# Substitutions in a minibinder against TusD

The target was the bacterial tRNA 5-methylaminomethyl-2-thiouridine synthase TusD: MTRFALLLTSSTFSSQSLASVLVFANAVISSGHSIDHIFLYQDAVYSVAANIDLPADEPDLAANLVQFCQQHQIDLLFCVTAAEKRGIISADQPAKAGFTAAGLAEFAVRQASIDKLVQF

The starting design was a 64-residue minibinder: VELRLRLENARIMRRLLREEFGSDIDVSLRPERDEQGRPVATLSITIRDGSRPEQMEVIEALRN

Predicted starting complex, target first:
Amino acid sequence: MTRFALLLTSSTFSSQSLASVLVFANAVISSGHSIDHIFLYQDAVYSVAANIDLPADEPDLAANLVQFCQQHQIDLLFCVTAAEKRGIISADQPAKAGFTAAGLAEFAVRQASIDKLVQF
Amino acid sequence: VELRLRLENARIMRRLLREEFGSDIDVSLRPERDEQGRPVATLSITIRDGSRPEQMEVIEALRN
Repeated sequence: MTRFALLLTSSTFSSQSLASVLVFANAVISSGHSIDHIFLYQDAVYSVAANIDLPADEPDLAANLVQFCQQHQIDLLFCVTAAEKRGIISADQPAKAGFTAAGLAEFAVRQASIDKLVQF
Repeated sequence: VELRLRLENARIMRRLLREEFGSDIDVSLRPERDEQGRPVATLSITIRDGSRPEQMEVIEALRN
């Protein structure tokens, strides 16, 4: 079985990258492979913002990603430094539930056990 | 610090580390083959003198 790690670096509320990640992740699992973790970095960290009001006609792709990761026991990580620098999280404004704080150094070390790192 | 990764993953990690830490680190990649002939690489990360203080916690984690 192939062990995947997914790296997300671009995301906006108008971006399709999170939708593409969900399609790819479902295909990986359906093909009998595993996803060890998903790491949100750079602009992808905006997905962890707890204070975002979505228009009623927009799907909550971040919530879908959290549910998918919980269902498949995938570690859903974000770069805490990237989120702090962007003003998304702070001591008074924690990340959305379901996302685990991490760093690029921790991410790099984890790749030693990964067969395939895919960047979005 | 030295990390042993699959070669294509090491190339991605080198790019990310250089983009994030740029002048604060040196990152090198030495392609190899494992015992099964699969392409791997040793990714070597070295902290340069004068690294900015706000990045030291992340860089220090790479040392461990």

The site centred on a target helix bearing Leu104, Phe107 and Ala108, with neighbouring strands supplying Leu7, Tyr41 and Leu117. The binder laid its first helix across this largely nonpolar surface, supported by its first strand and second helix. Its polar side chains met target Asp115, Lys116 and Gln119.

All structures and outcomes described here were computed, not measured, and real binding may differ. Each trial altered the parent, meaning the best binder design up to that point.

## Trial 1. Leu17 and Pro53

With phenylalanine in place of Leu17 and alanine in place of Pro53, binding was predicted to improve. In the first helix, Leu17 had rested against target Leu104; the larger ring kept that contact and reached target Ala108. Position 53, in the second helix, made no lasting contact in either form. Fuller packing was a plausible cause, although removing proline may also have steadied the second helix. Both substitutions were carried forward.

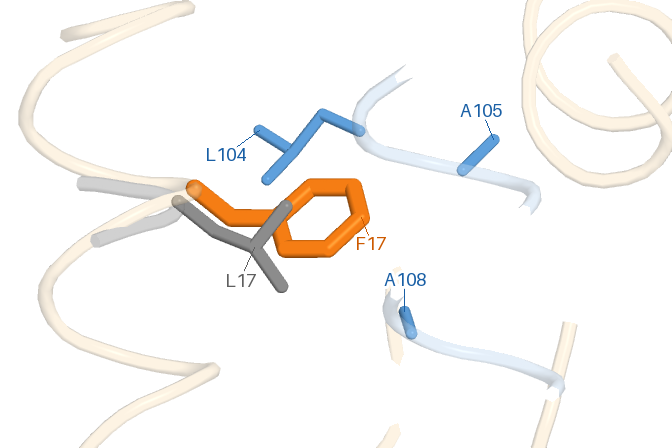
Phenylalanine (new, orange) in place of Leu17 (old, gray), with target Leu104, Ala105 and Ala108 in blue. Each close-up shows one of several predicted models, with close polar atoms joined by dashes; the discussion ignores those that don't recur across predictions.

## Trial 2. Glu8 and Ile12

The variant with glutamine in place of Glu8 and glutamate in place of Ile12 was predicted to bind worse. Gln8 gave up a salt bridge to target Lys116, while Glu12 set a charge against nonpolar target Leu117, where isoleucine had been well matched. Nearby in the first helix, Asn9 lost its hydrogen bond to the backbone of target Asp115. Either substitution could have contributed, and neither was kept.

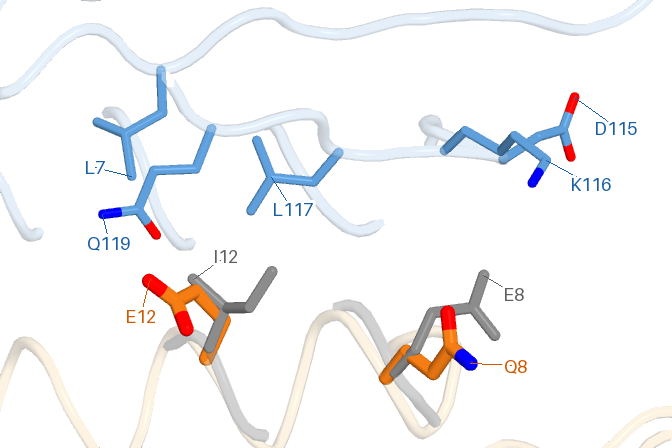
Glutamate in place of Ile12 and glutamine in place of Glu8, with target Asp115, Lys116 and Leu117.

## Trial 3. Leu62

Proline in place of Leu62 came next, and modelled binding worsened. This second-helix leucine had leaned on target Ala105, whereas proline only grazed target Val80. Proline has less reach and lacks a backbone amide hydrogen, so it probably sacrificed packing and disturbed the end of the helix. The parent was retained.

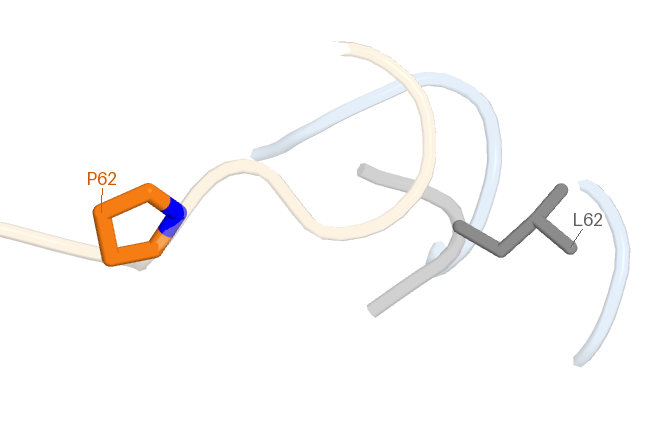
Proline in place of Leu62, with the old binder superimposed on the new pose.

## Trial 4. Asn9

With tyrosine in place of Asn9, binding was expected to be severely compromised. From the first helix, asparagine had hydrogen-bonded to the backbone of target Ile114, Asp115 and Leu117. Tyrosine lay against target Ile114 and Leu117 without those bonds, and binder Arg6 lost its salt bridge to target Asp115. New contacts at binder Glu20 and Leu62 apparently could not replace a small amide fitted to exposed backbone. The parent stood.

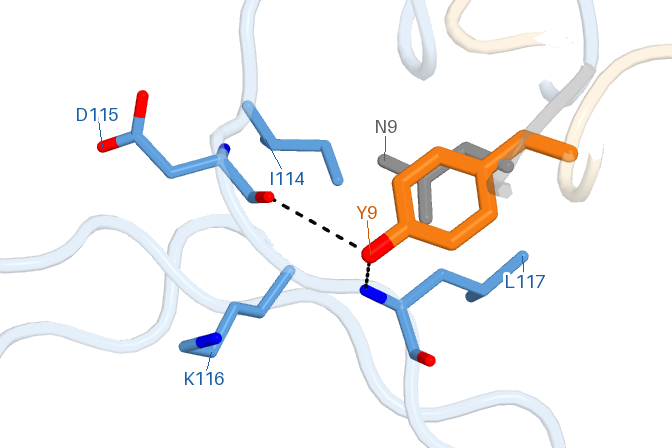
Tyrosine in place of Asn9, with target Ile114, Asp115, Lys116 and Leu117.

## Trial 5. Asn9 and Met13

For the variant with arginine in place of Asn9 and leucine in place of Met13, predicted binding was far worse, and the pair was dropped. The binder could not be placed reliably, leaving its new contacts unknown. Arginine was probably too long to reproduce the bonds from Asn9 to the target backbone. Leucine may also have changed the fit against target Phe107, Ala108 and Gln111, where Met13 had lain.

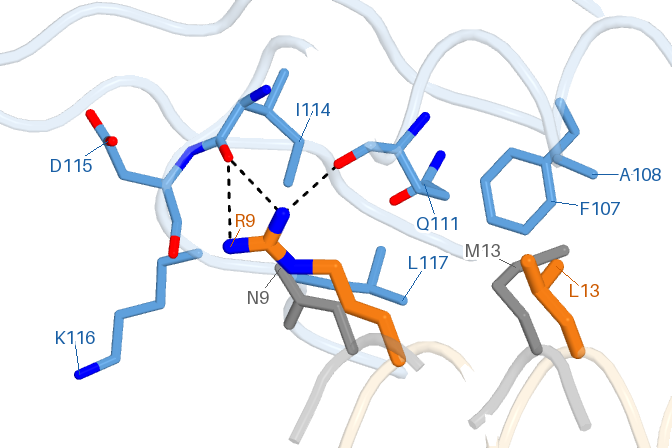
Arginine in place of Asn9 and leucine in place of Met13, with target Phe107, Gln111, Asp115 and Leu117.

## Trial 6. Glu20 and Leu62

Tyrosine in place of both Glu20 and Leu62 sharply worsened modelled binding. In the parent, first-helix Glu20 hydrogen-bonded to target Tyr41 and touched target Leu104, while binder Leu62 met target Ala105. Bulky rings may have crowded this end of the site, but the variant's position was too uncertain to show it. Neither was kept.

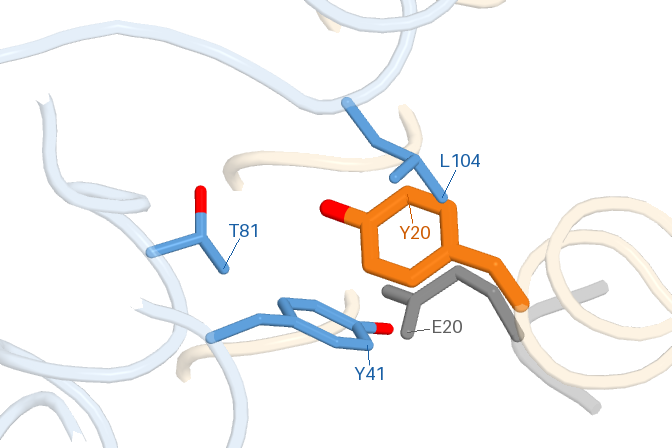
Tyrosine in place of Glu20, with target Tyr41, Thr81 and Leu104.

## Trial 7. Glu8 and Asn64

With glutamine in place of Glu8 and valine in place of Asn64, binding was expected to stay about the same, and the parent remained. The salt bridge to target Lys116 disappeared again, as did a faint contact between the binder's last residue and target Glu106. The bridge therefore seemed dispensable, which pointed to binder Glu12 as the likelier cause of the loss in trial 2.

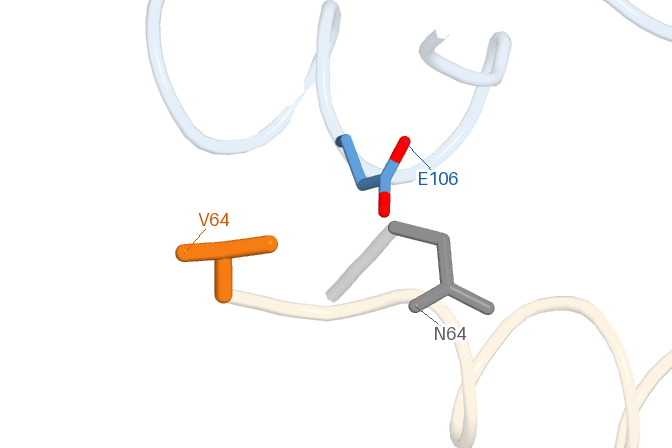
Valine in place of Asn64, with target Glu106 and the old binder superimposed on the new pose.

## Trial 8. Arg6 and Phe21

The variant with isoleucine in place of Arg6 and tyrosine in place of Phe21 was predicted to bind far worse. No dependable arrangement of the complex emerged. Isoleucine could not supply the salt bridge from the binder's first strand to target Asp115, and tyrosine added a hydroxyl to a first-helix ring that had brushed target Leu104. Their effects could not be separated, and both were discarded.

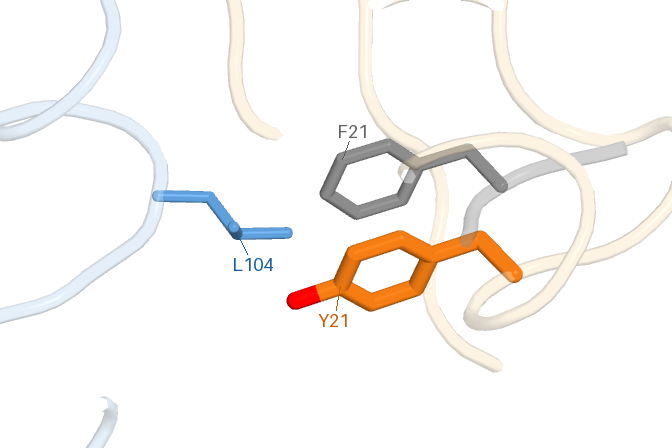
Tyrosine in place of Phe21, with target Leu104.

## Trial 9. Phe17

Tyrosine in place of Phe17 brought a large fall in computed binding. Phenylalanine had covered target Leu104 and Ala108, whose side chains offer a hydroxyl no hydrogen-bond partner. The cost of burying that polar group was a likely explanation, although the variant's own contacts could not be established. Phe17 stayed.

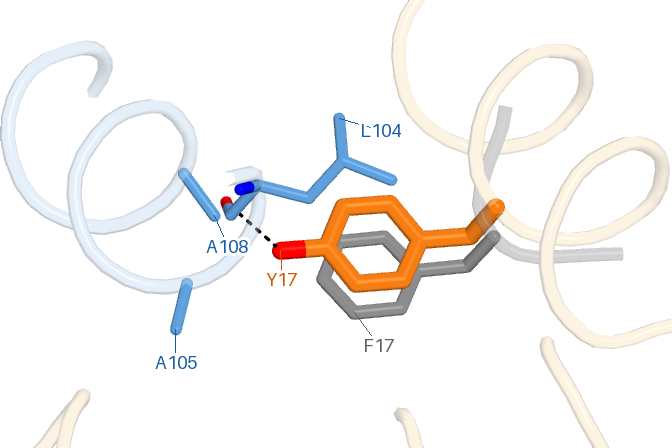
Tyrosine in place of Phe17, with target Leu104, Ala105 and Ala108.

## Trial 10. Glu8 and Asn9

With tyrosine in place of both Glu8 and Asn9, binding was predicted to suffer greatly. The binder had no clear placement, and it lacked both the charge that had paired with target Lys116 and the amide that had bonded to the target backbone. Given trial 4, Tyr9 alone could have accounted for the result. The parent was retained.

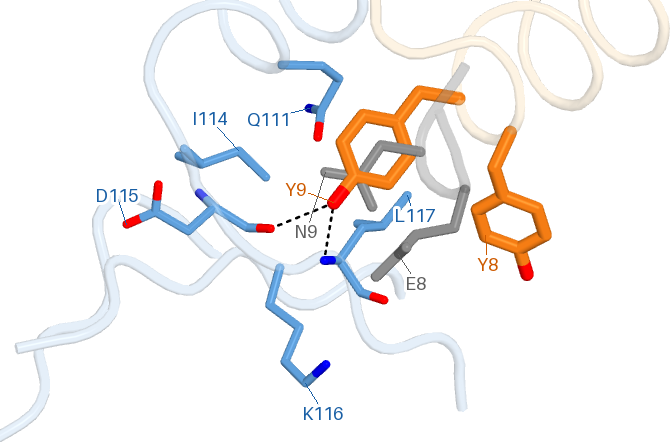
Tyrosine in place of both Asn9 and Glu8, with target Asp115, Lys116 and Leu117.

## Trial 11. Arg6 and Leu16

For the variant with leucine in place of Arg6 and valine in place of Leu16, modelled binding was far worse. Leu16 had projected from the first helix among target Leu7, Tyr41, Leu104 and Phe107. The shorter valine may have underfilled that space, while binder Leu6 had no charge to offer target Asp115. The uncertain structure could not distinguish these explanations, and neither substitution was kept.

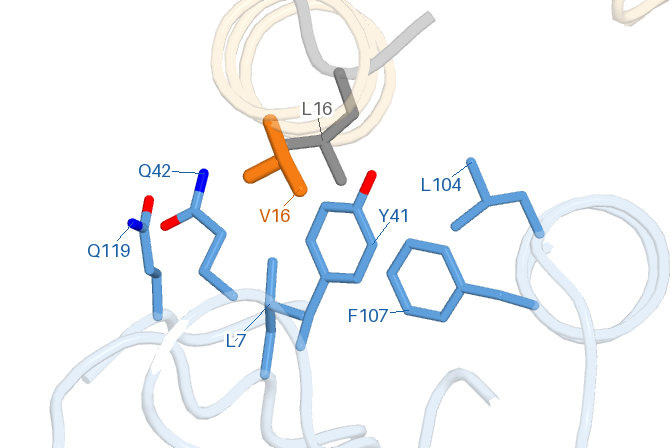
Valine in place of Leu16, with target Leu7, Tyr41, Leu104 and Phe107.

## Trial 12. Arg15 and Phe21

Proline in place of Arg15 and lysine in place of Phe21 were tried together, and predicted binding worsened greatly. Arg15 had hydrogen-bonded to target Gln119, and Phe21 had lightly touched target Leu104; the new contacts were unresolved. Proline probably distorted the main binding helix, and a charge near nonpolar surface may have added to the cost. The parent stood.

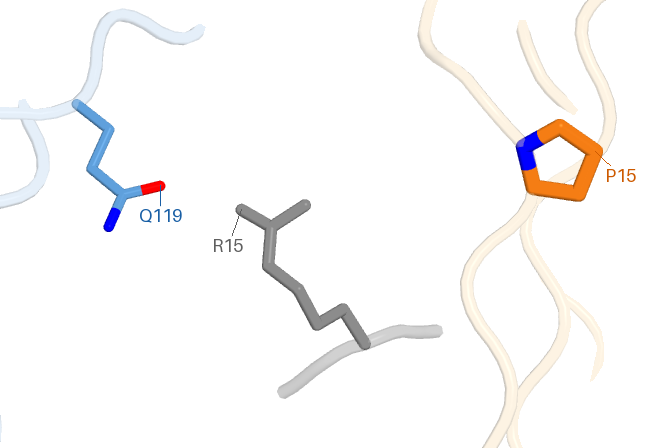
Proline in place of Arg15, with target Gln119 and the variant superimposed on the parent's pose.

## Trial 13. Arg6

With glycine in place of Arg6, binding was expected to be much weaker, and arginine was retained. The variant found no trustworthy position on the target. Glycine removed the side chain that had lain against target Asp115 and paired with its charge, and may also have loosened the strand. Every replacement of Arg6 had accompanied a large loss, suggesting that this salt bridge mattered more than that of binder Glu8.

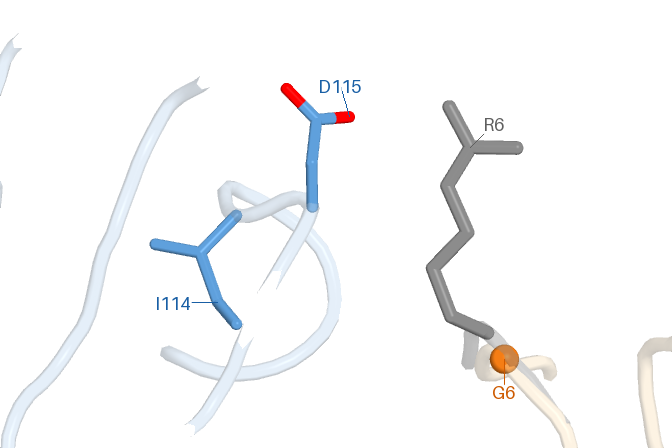
Glycine in place of Arg6, with target Ile114 and Asp115.

## Trial 14. Asn64

The variant with methionine in place of Asn64 was predicted to bind much as the parent did, and was not adopted. Asparagine had only skimmed target Glu106, and methionine found no persistent partner. As with valine, a nonpolar side chain on this terminal loop seemed to add little.

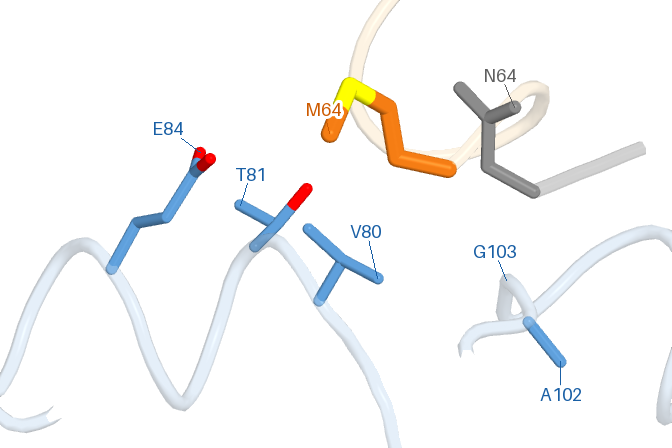
Methionine in place of Asn64, with target Val80, Thr81 and Glu84 and the old binder superimposed on the new pose.

## Trial 15. Met13

Isoleucine in place of Met13 improved computed binding, giving a new parent. Both side chains sat in the middle of the first helix against target Phe107, Ala108 and Gln111, so the contacts did not explain the gain. The branched, less flexible isoleucine may have lost less freedom on binding.

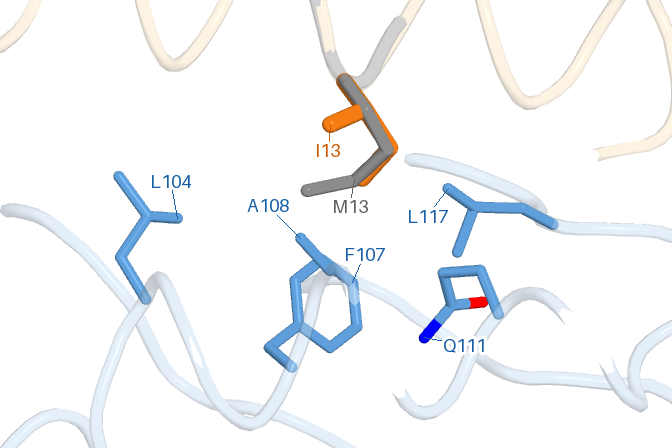
Isoleucine in place of Met13, with target Phe107, Ala108 and Gln111.

## Trial 16. Val1

With methionine in place of Val1, binding was predicted to improve. Valine, at the start of the first strand, had made no consistent contact, but the longer methionine reached target Ala105. Binder Ile13 gained contact with target Leu117, and binder Phe21 and Leu62 with target Leu104, although binder Glu19 lost a hydrogen bond to target Gln42. The benefit may thus have been spread across the interface. Met1 was carried forward.

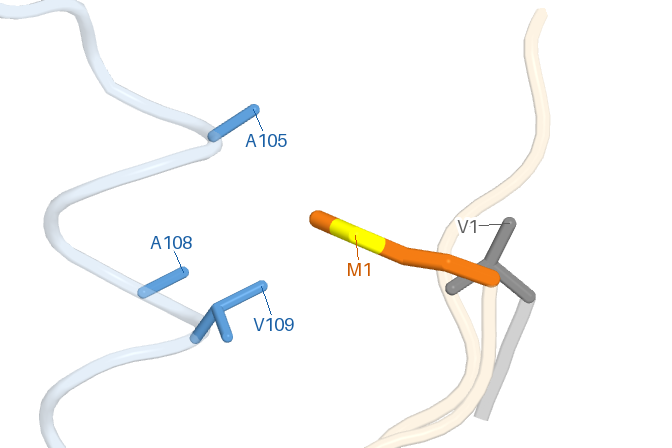
Methionine in place of Val1, with target Ala105, Ala108 and Val109.

## Trial 17. Glu8 and Leu16

For the variant with aspartate in place of Glu8 and glycine in place of Leu16, modelled binding was far worse. Asp8 missed the salt bridge to target Lys116. Where leucine had nestled among target Tyr41, Leu104 and Phe107, glycine scarcely reached the tyrosine. Since the bridge had seemed dispensable, the emptied space and glycine's poor helix propensity were the likelier causes. The parent remained.

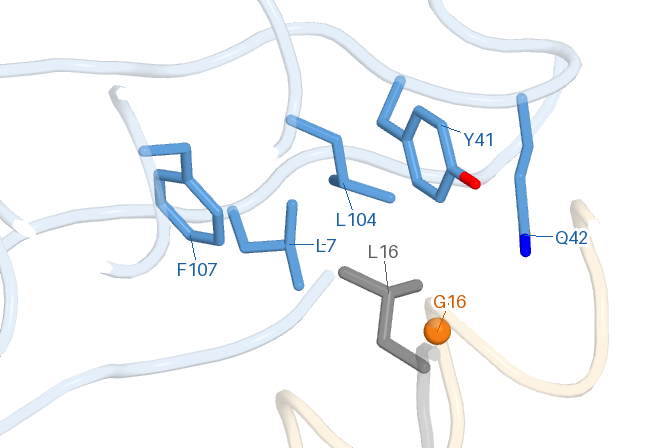
Glycine in place of Leu16, with target Tyr41, Leu104 and Phe107.

## Trial 18. Leu5 and Glu20

Methionine in place of Leu5 and arginine in place of Glu20 together improved predicted binding, and both entered the parent. In the first strand, Met5 kept contact with target Gln111 but not Ala112. Arg20 still lay against target Leu104, but lacked glutamate's hydrogen bond to target Tyr41 and salt bridge to target Lys85. Binder Met1 also left target Ala105. These lost contacts offered no explanation for the gain.

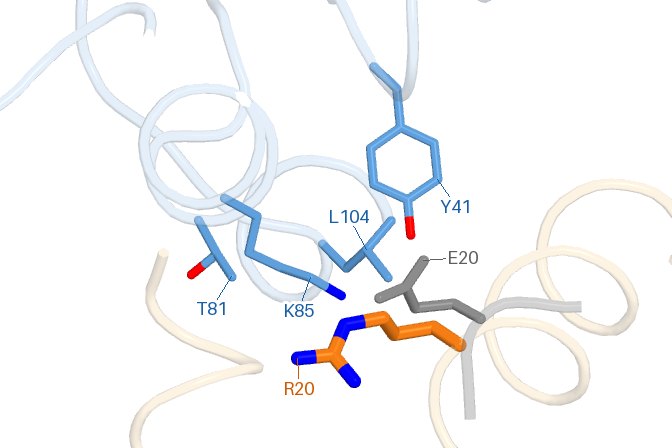
Arginine in place of Glu20, with target Tyr41, Lys85 and Leu104.

## Trial 19. Met5 and Ile47

With leucine in place of Met5 and alanine in place of Ile47, binding was expected to be essentially unchanged, and the parent was kept. Leu5 regained target Ala112, while position 47, in the third strand, had no regular target partner before or after. Elsewhere, binder Phe17 gained target Ala105 and binder Asn64 lost target Val80. The tolerated reversal hinted, without proof, that Arg20 had supplied the previous gain.

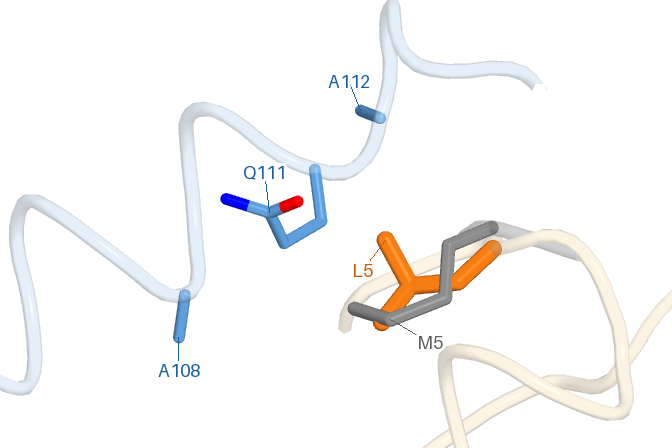
Leucine in place of Met5, with target Ala108, Gln111 and Ala112.

## The final design and the target's preferences

The best design came from trial 18: MELRMRLENARIIRRLFRERFGSDIDVSLRPERDEQGRPVATLSITIRDGSRAEQMEVIEALRN

It carried Met1, Met5, Ile13, Phe17, Arg20 and Ala53, and was predicted to bind far better than the starting design.

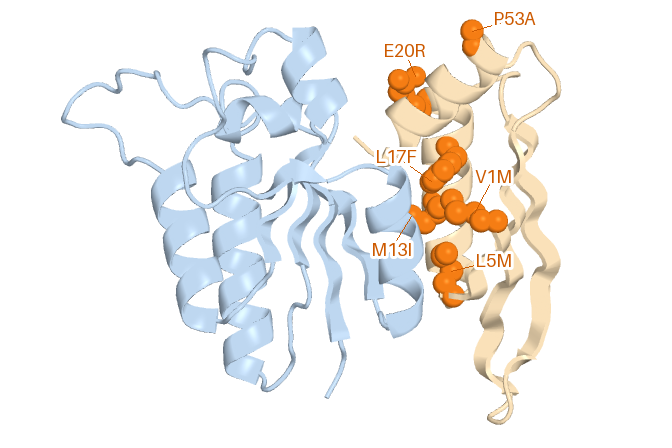
The final complex, with the target pale blue, the binder pale orange and side chains that differ from the start as orange spheres.

The predictions favored a nonpolar face on the binder's first helix: Ile12 against target Leu117, Ile13 against target Phe107 and Ala108, Leu16 among target Leu7, Tyr41, Leu104 and Phe107, and Phe17 over target Leu104 and Ala108. Beside this face, they favored a small amide at position 9 to bond with the target backbone, and arginine at position 6 to pair with target Asp115. Methionine was preferred to valine at position 1, while binder positions 5, 8 and 64 appeared more permissive.

The predictions argued against bulk at binder position 9, a hydroxyl on the ring at 17, removal of the side chain at 6 and proline in helices where they met the target. Paired substitutions also cautioned, less directly, against a negative charge at 12 or a smaller side chain at 16.